The target was a putative acetyltransferase.

Target sequence: MSEEAARSREHSPAQEVTIRGRRPRDLSTLQRWLTDPQAEWRQWDAPYFPAATTTASLKAYVEHLARTPPDPHQRVIDLGGRCVGMVNRSEEEPAGGGWWDLGILLYDPALWGQGLGSSALTQWVQATFDETEAHVLTFTTWSGNERMIRAALRLGFQEAGRIREARVVGGQRFDSVRLDLLRREWTPREP

Starting minibinder: GILAEMKKVLSALKAGKFLAPVTVRRRNGFIQLVEGVVLAAQRASEAGDTKRVRELAATLRKMLREYFAENPDQLDRILALLPEDN

Backbone model:
């Protein structure tokens, strides 16, 4: 038994996330995070679209989700049975072209910087290639979110485009950054 | 009334009659938020809360202005579906 394997099992079990379908019990957690105007995640996830939409609209949105089946293209990031974030994806037009755009968000800043976002993104990339005919994946962020850019690059994404100064955050201009990953470039992670 | 106008906005967005140069994922996310606001307005209308319906319509106008900020011709056209009371 290798020392690395024993050490990994000892240090990791409480810090592993999974991607799963939304369940009814996640809705209260989603409502708390989505409708809190002071939540820190708002400063990092597309902050150039202000929180005017975070009040009654997001509460009503979560209640609407309670009456609809889970969408396989919108899932929950689970840590120890708790919803700690969401992932989503959409195929760009035209349908069947194989260009899928990904989104990911961890709500709780206490969880950032521990590899959980990278693990969730890895699983979401793998699931998307397994479950769709995706040929290319894209991920869009902004130049101020260096943590997310670095995580995507580490997974093998490459910078596909940069729209200079396209985003205003806190009175400052930042770039819109798009990264891409081809199916043939992806090295599957084994369970 | 206002609820019917809000429903027309949602329907037009879903039908692709008003597009911004954004990803499909961004567009779908926006439509889901608008759907939430329309659902809330429907529940407020069923409860007789006309003040709440007006507040949600104002929220929808703010959302449309933000989303279409760089598309003024489309913004003008979609806001025409949801005229202000003033």
């Amino acid at each position: 038994m290798s020392e690395e394997a024993a050490r990994s099992r000892e240090h990791s079990p409480a810090q592993e996330v999974t991607i799963r379908g939304r369940r009814p019990r996640d809705l209260s957690t989603l409502q708390r995070w989505l409708t809190d105007p002071q939540a820190e995640w708002r400063q990092w996830d597309a902050p150039y679209f202000p929180a005017a939409t975070t009040t009654a609209s997001l509460k009503a949105y979560v209640e609407h989700l309670a009456r609809t089946p889970p969408d396989p293209h919108q899932r929950v990031i689970d840590l120890g049975g708790r919803c700690v974030g969401m992932v989503n994806r959409s195929e760009e037009e035209p349908a069947g072209g194989g260009w899928w755009d990904l989104g990911i968000l961890l709500y709780d800043p206490a969880l950032w910087g521990q590899g959980l976002g990278s693990s969730a993104l890895t699983q979401w990339v793998q699931a998307t290639f397994d479950e769709t005919e995706a040929h290319v994946l894209t991920f869009t962020t902004w130049s101020g979110n260096e943590r997310m850019i670095r995580a995507a690059l580490r997974l093998g994404f490459q910078e596909a485009g940069r729209i200079r100064e396209a985003r205003v955050v806190g009175g400052q201009r930042f770039d819109s950054v798009r990264l891409d990953l081809l199916r043939r470039e992806w090295t599957p992670r084994e369970p | 009334g206002i609820l019917a106008e809000m429903k027309k906005v949602l329907s037009a967005l879903k039908a692709g009659k008003f597009l911004a140069p954004v990803t499909v994922r961004r567009r779908n996310g926006f439509i889901q938020l608008v759907e939430g606001v329309v659902l809330a307005a429907q529940r407020a209308s069923e409860a007789g809360d006309t003040k709440r319906v007006r507040e949600l319509a104002a929220t929808l106008r703010k959302m449309l202005r933000e989303y279409f900020a760089e598309n003024p011709d489309q913004l003008d056209r979609i806001l025409a579906l949801l005229p202000e009371d003033n």

All structures and changes in binding described here were predicted by computation, and none was measured.

Per the model, the first edit, R25F, probably lowered affinity for the target sharply. The binder's R25, in helix 2, had lain against target strand residues N88 to S90 and D101 to G103, forming a salt bridge with D101 and hydrogen bonds to N88 and the L102 backbone. Phenylalanine can supply neither the charge nor the hydrogen bonds, which may explain why the variant could not be placed reliably on the target.

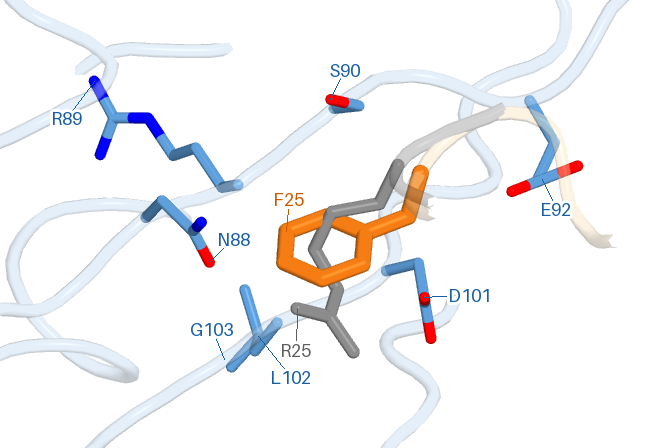
R25F laid onto the earlier pose, with the old side chain in gray, the new one in orange and target residues including N88, D101 and L102 in blue. The close-ups each come from a single predicted structure, whose polar contacts are dashed; a bond that most other predictions lack is treated as absent in the text.

Predicted affinity for the M63N variant went far down. The binder's M63, in helix 3, had made no consistent contact with the target, yet the variant had no convincing bound position. The contacts did not explain this, though a polar asparagine may have disturbed the binder's own packing.

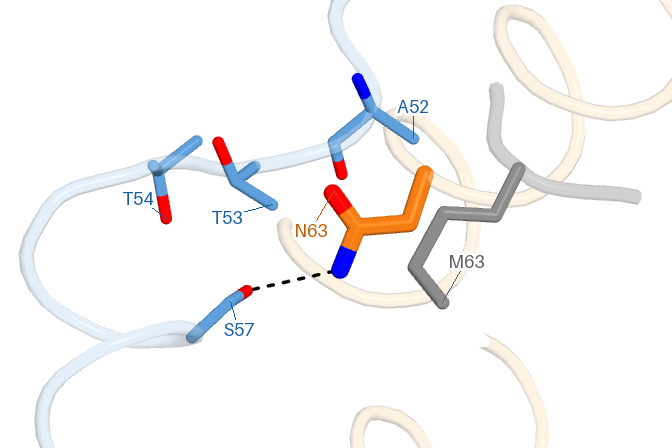
M63N, with target residues A52, T53, T54 and S57.

The R26A/A40K variant was predicted to associate far less readily than the current lead, still the starting design. In helix 2, R26 had rested on target F49 and A40 had grazed target A60; afterward the binding mode was uncertain. Either uncovering the aromatic ring or crowding in a long, charged lysine could have been responsible.

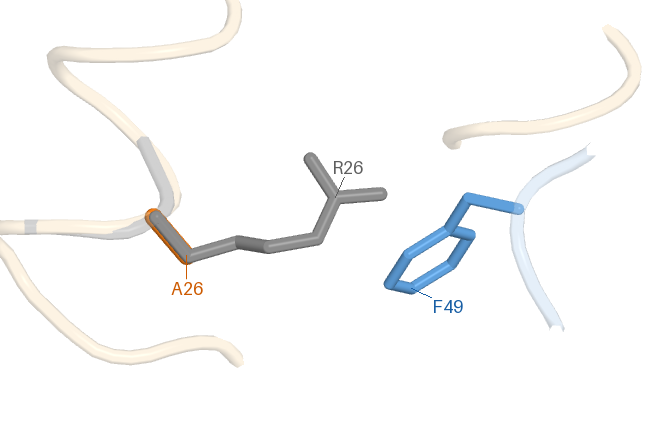
R26A laid onto the earlier pose, beside target F49.

With L19R/E70Y in place, the current lead was outperformed in predicted binding. Neither of these binder loop positions had engaged the target steadily before. Now R19 formed a salt bridge with target E93, and Y70 lay against target F49. Both pairings made chemical sense, opposite charges in one and aromatic rings in the other, but their contributions could not be separated. Both edits were carried forward.

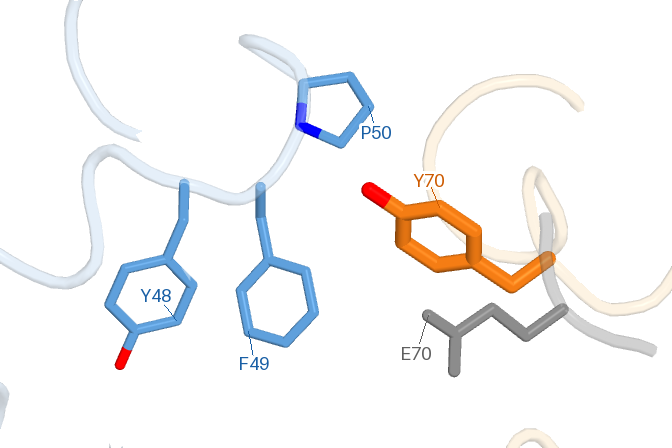
E70Y, with target residues Y48, F49 and P50.

The R19P/V37P form of the binder was expected to grip the target far less tightly, and it had no well-defined bound arrangement. R19P removed the charge that paired with target E93, while V37P replaced a valine that had leaned on target S57. A proline within helix 2 may also have distorted the backbone, although the loss could not be assigned to either edit.

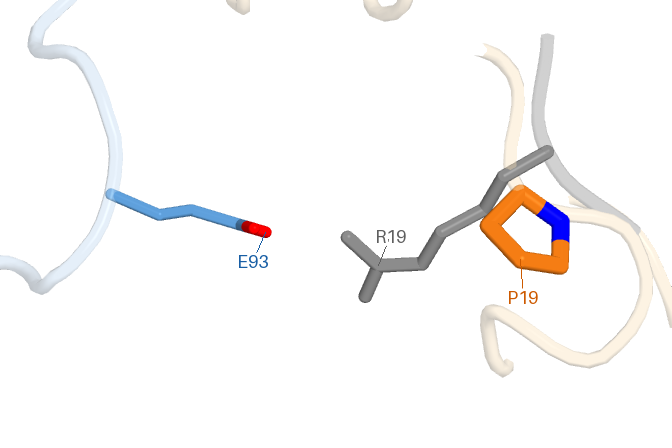
R19P laid onto the earlier pose, near target E93.

After L33V, computed affinity for the target was greatly improved. In the current lead, this helix 2 leucine had touched target Y61, whereas valine met T53 and S57 as well. Elsewhere, binder V22 reached target F49, and binder F30 and Y67 reached target A52, although binder V24 lost contact with target S90 and E93. The shorter, branched side chain perhaps let the binder settle closer to this stretch of the target. This variant became the current lead.

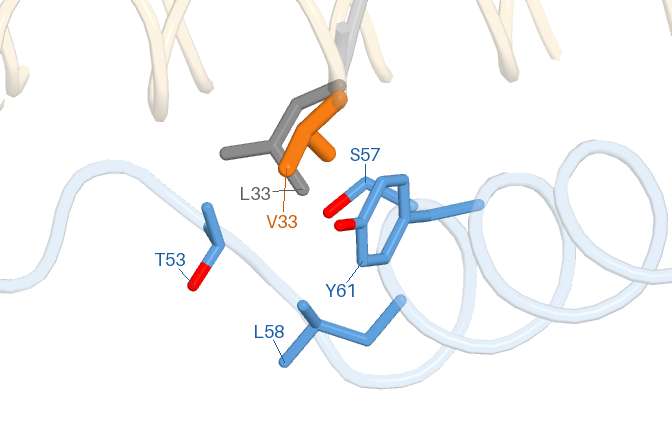
L33V, with target residues T53, S57, L58 and Y61.

According to the model, F30N probably cut affinity by a large margin. The phenylalanine in helix 2 had covered target A52, but asparagine kept no stable contact, and binder V33 also came away from target T53. The methyl group of A52 was presumably better served by a broad nonpolar ring than by a short amide.

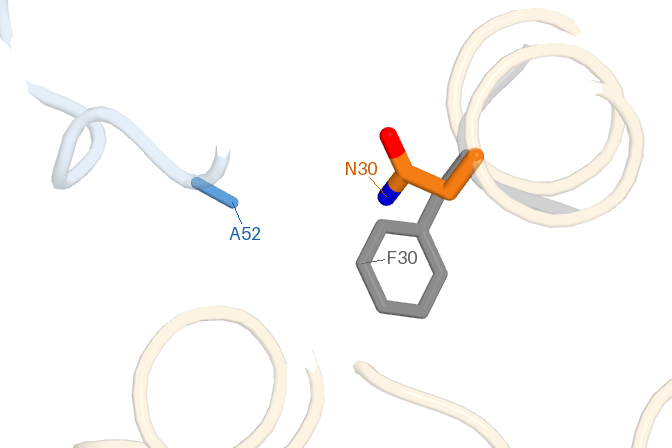
F30N beside target A52.

For the R26H/V33L variant, predicted affinity fell steeply. Binder R26 had formed a salt bridge with target D45 and lain against F49, while binder V33 had fitted among target T53, S57 and Y61. No dependable complex emerged after the edits. Restoring leucine undid a large gain and likely contributed, and the shorter, mostly neutral histidine may have added to the cost.

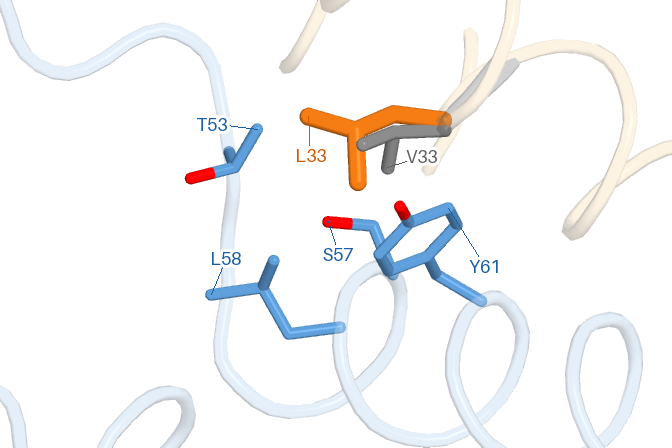
V33L laid onto the earlier pose, with target T53, S57, L58 and Y61.

The V24A variant was modelled as associating less readily than the current lead. At the start of helix 2, alanine still touched target E92 and kept the backbone hydrogen bond to it, but the neighbouring binder residue R25 lost contact with target R89. Valine's extra bulk may have buried more surface or helped position that arginine.

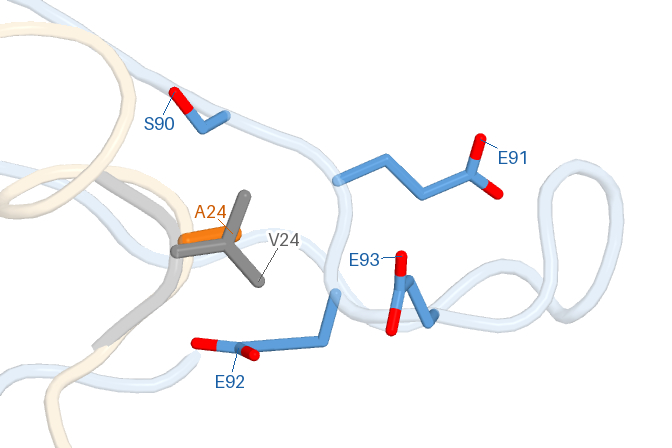
V24A, with target residues S90, E91, E92 and E93.

Once L39D was made, the current lead was surpassed in predicted affinity. The leucine in helix 2 had simply rested against target H64. Aspartate kept that contact and added a hydrogen bond to H64 and a salt bridge with target R67. Binder E35 lost its contact with H64, and binder R43 its salt bridge with target E63, but an acid facing this histidine and arginine apparently more than compensated. The edit was kept.

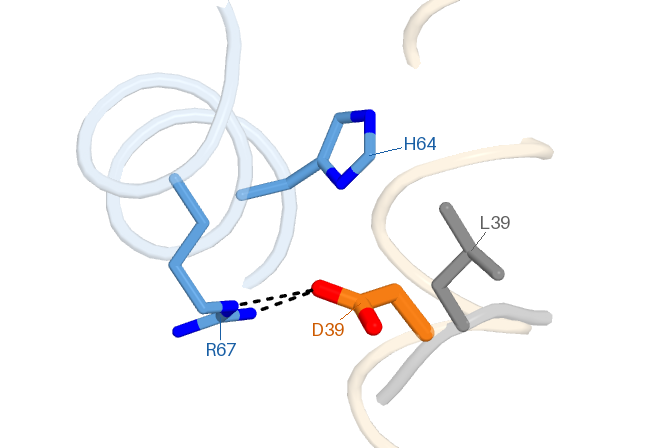
L39D, with target residues H64 and R67.

The M63L/Y70D form was predicted to hold the target far less tightly. Binder M63 by now touched target S57, and leucine retained this while also reaching T53. At binder position 70, tyrosine had lain on target P50, whereas aspartate found no lasting partner. Binder F30 and Y67 also left target A52, and binder V33 left target Y61. Replacing a ring with a charge beside a nonpolar loop seemed the likelier cause, but neither edit was tested alone.

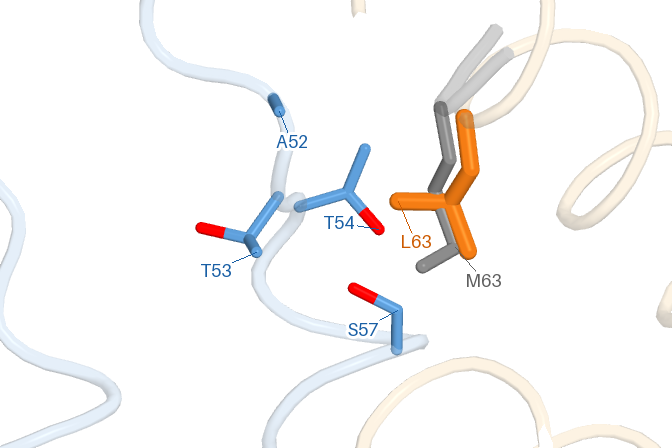
M63L, with target residues A52, T53, T54 and S57.

Following R26V/E66Y, modelled affinity was reduced. In helix 3, tyrosine kept the glutamate's contacts with target P50 and A52 and added A51. Valine, however, did not reach target F49 as binder R26 had. Binder V22 also lost F49, and binder Y70 lost P50. The thinner coverage of F49 and P50 may have outweighed the new contact, though either edit could have contributed.

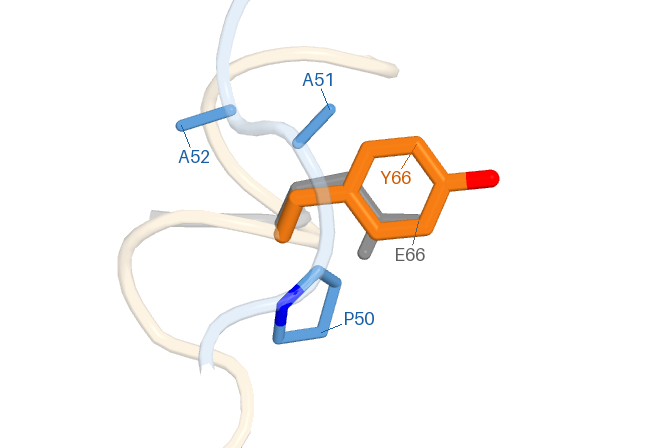
E66Y, with target residues P50, A51 and A52.

By the model's estimate, R25N probably weakened binding a great deal. The asparagine formed hydrogen bonds with target D45, N88 and the I104 backbone, but lacked the arginine's salt bridge with D101 and its hydrogen bond to L102. Its neighbours shifted too: binder V24 left target E92 for D101 and L102, binder R26 gained a hydrogen bond to the target's A46 backbone, and binder R19 lost target E93. As with phenylalanine, the result suggested that this site needed arginine's reach and charge.

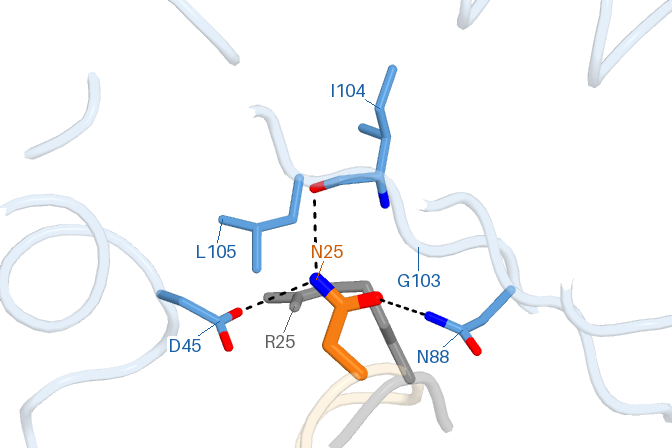
R25N, with the old binder laid onto the new pose, near target D45, N88, G103 and I104.

Predicted affinity for the V33A variant dropped sharply. Valine had nestled among target T53, S57, L58 and Y61, whereas alanine only brushed T53 and Y61. Binder Y67 lost target A52, although binder E35 regained target H64. Taken with the leucine result, this pointed to a narrow size preference, with alanine too small to fill the site and leucine too long to sit well in it.

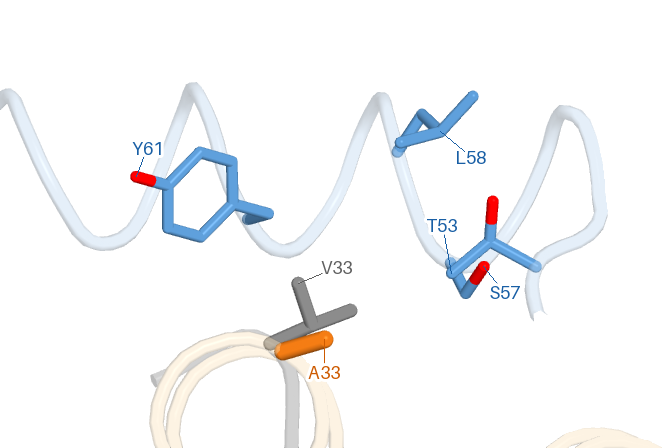
V33A, with target residues T53, S57, L58 and Y61.

The Q32I variant was expected to associate less readily than the current lead. The glutamine in helix 2 had only skimmed target Y61, D71 and Q74, and isoleucine made firmer contact with Y61. The contacts alone did not account for the decline. A polar side chain may have been more comfortable near D71 and Q74, especially as glutamine had formed a hydrogen bond to Q74 in the starting design.

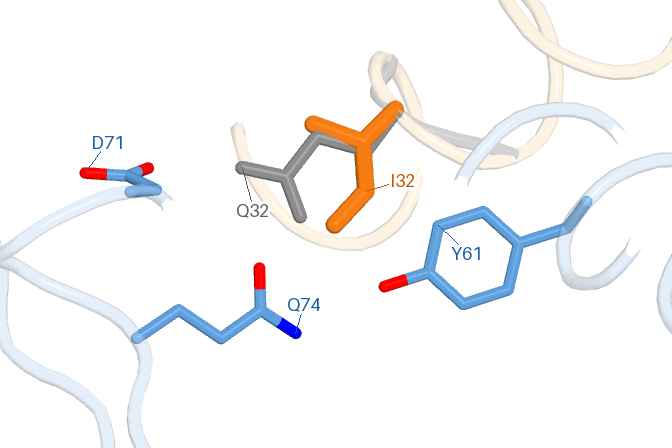
Q32I, with target residues Y61, D71 and Q74.

The best design of the series was L19R/L33V/L39D/E70Y. Its predicted binding was far better than that of the starting design, and its interface was modelled with confidence.

Final sequence: GILAEMKKVLSALKAGKFRAPVTVRRRNGFIQVVEGVVDAAQRASEAGDTKRVRELAATLRKMLREYFAYNPDQLDRILALLPEDN

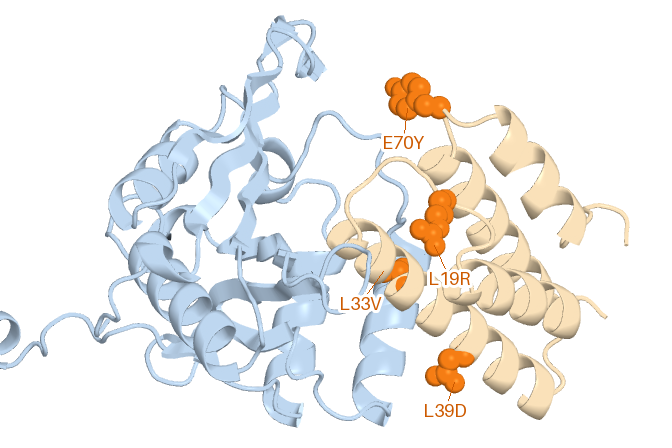
The whole final complex, with the target in pale blue, the binder in pale orange and the L19R/L33V/L39D/E70Y side chains as orange spheres.

For this target, the predictions favored an interface carried mainly by the binder's helix 2. The clearest preferences were for arginine at position 25 against target D101, N88 and L102, valine at 33 among target T53, S57, L58 and Y61, and a large nonpolar ring at 30 over target A52. They also favored an acid at binder position 39 facing target H64 and R67, valine over alanine at 24, and glutamine over isoleucine at 32. Paired edits gave less direct support for arginine at 19 near target E93, and for arginine at 26 and tyrosine at 70 around target F49 and P50.

The predictions argued against giving up the binder's R25, making position 33 larger or smaller, or putting a short polar side chain at 30 or 63. On the weaker evidence of paired edits, they also discouraged proline at 19 or 37, lysine at 40 and aspartate at 70.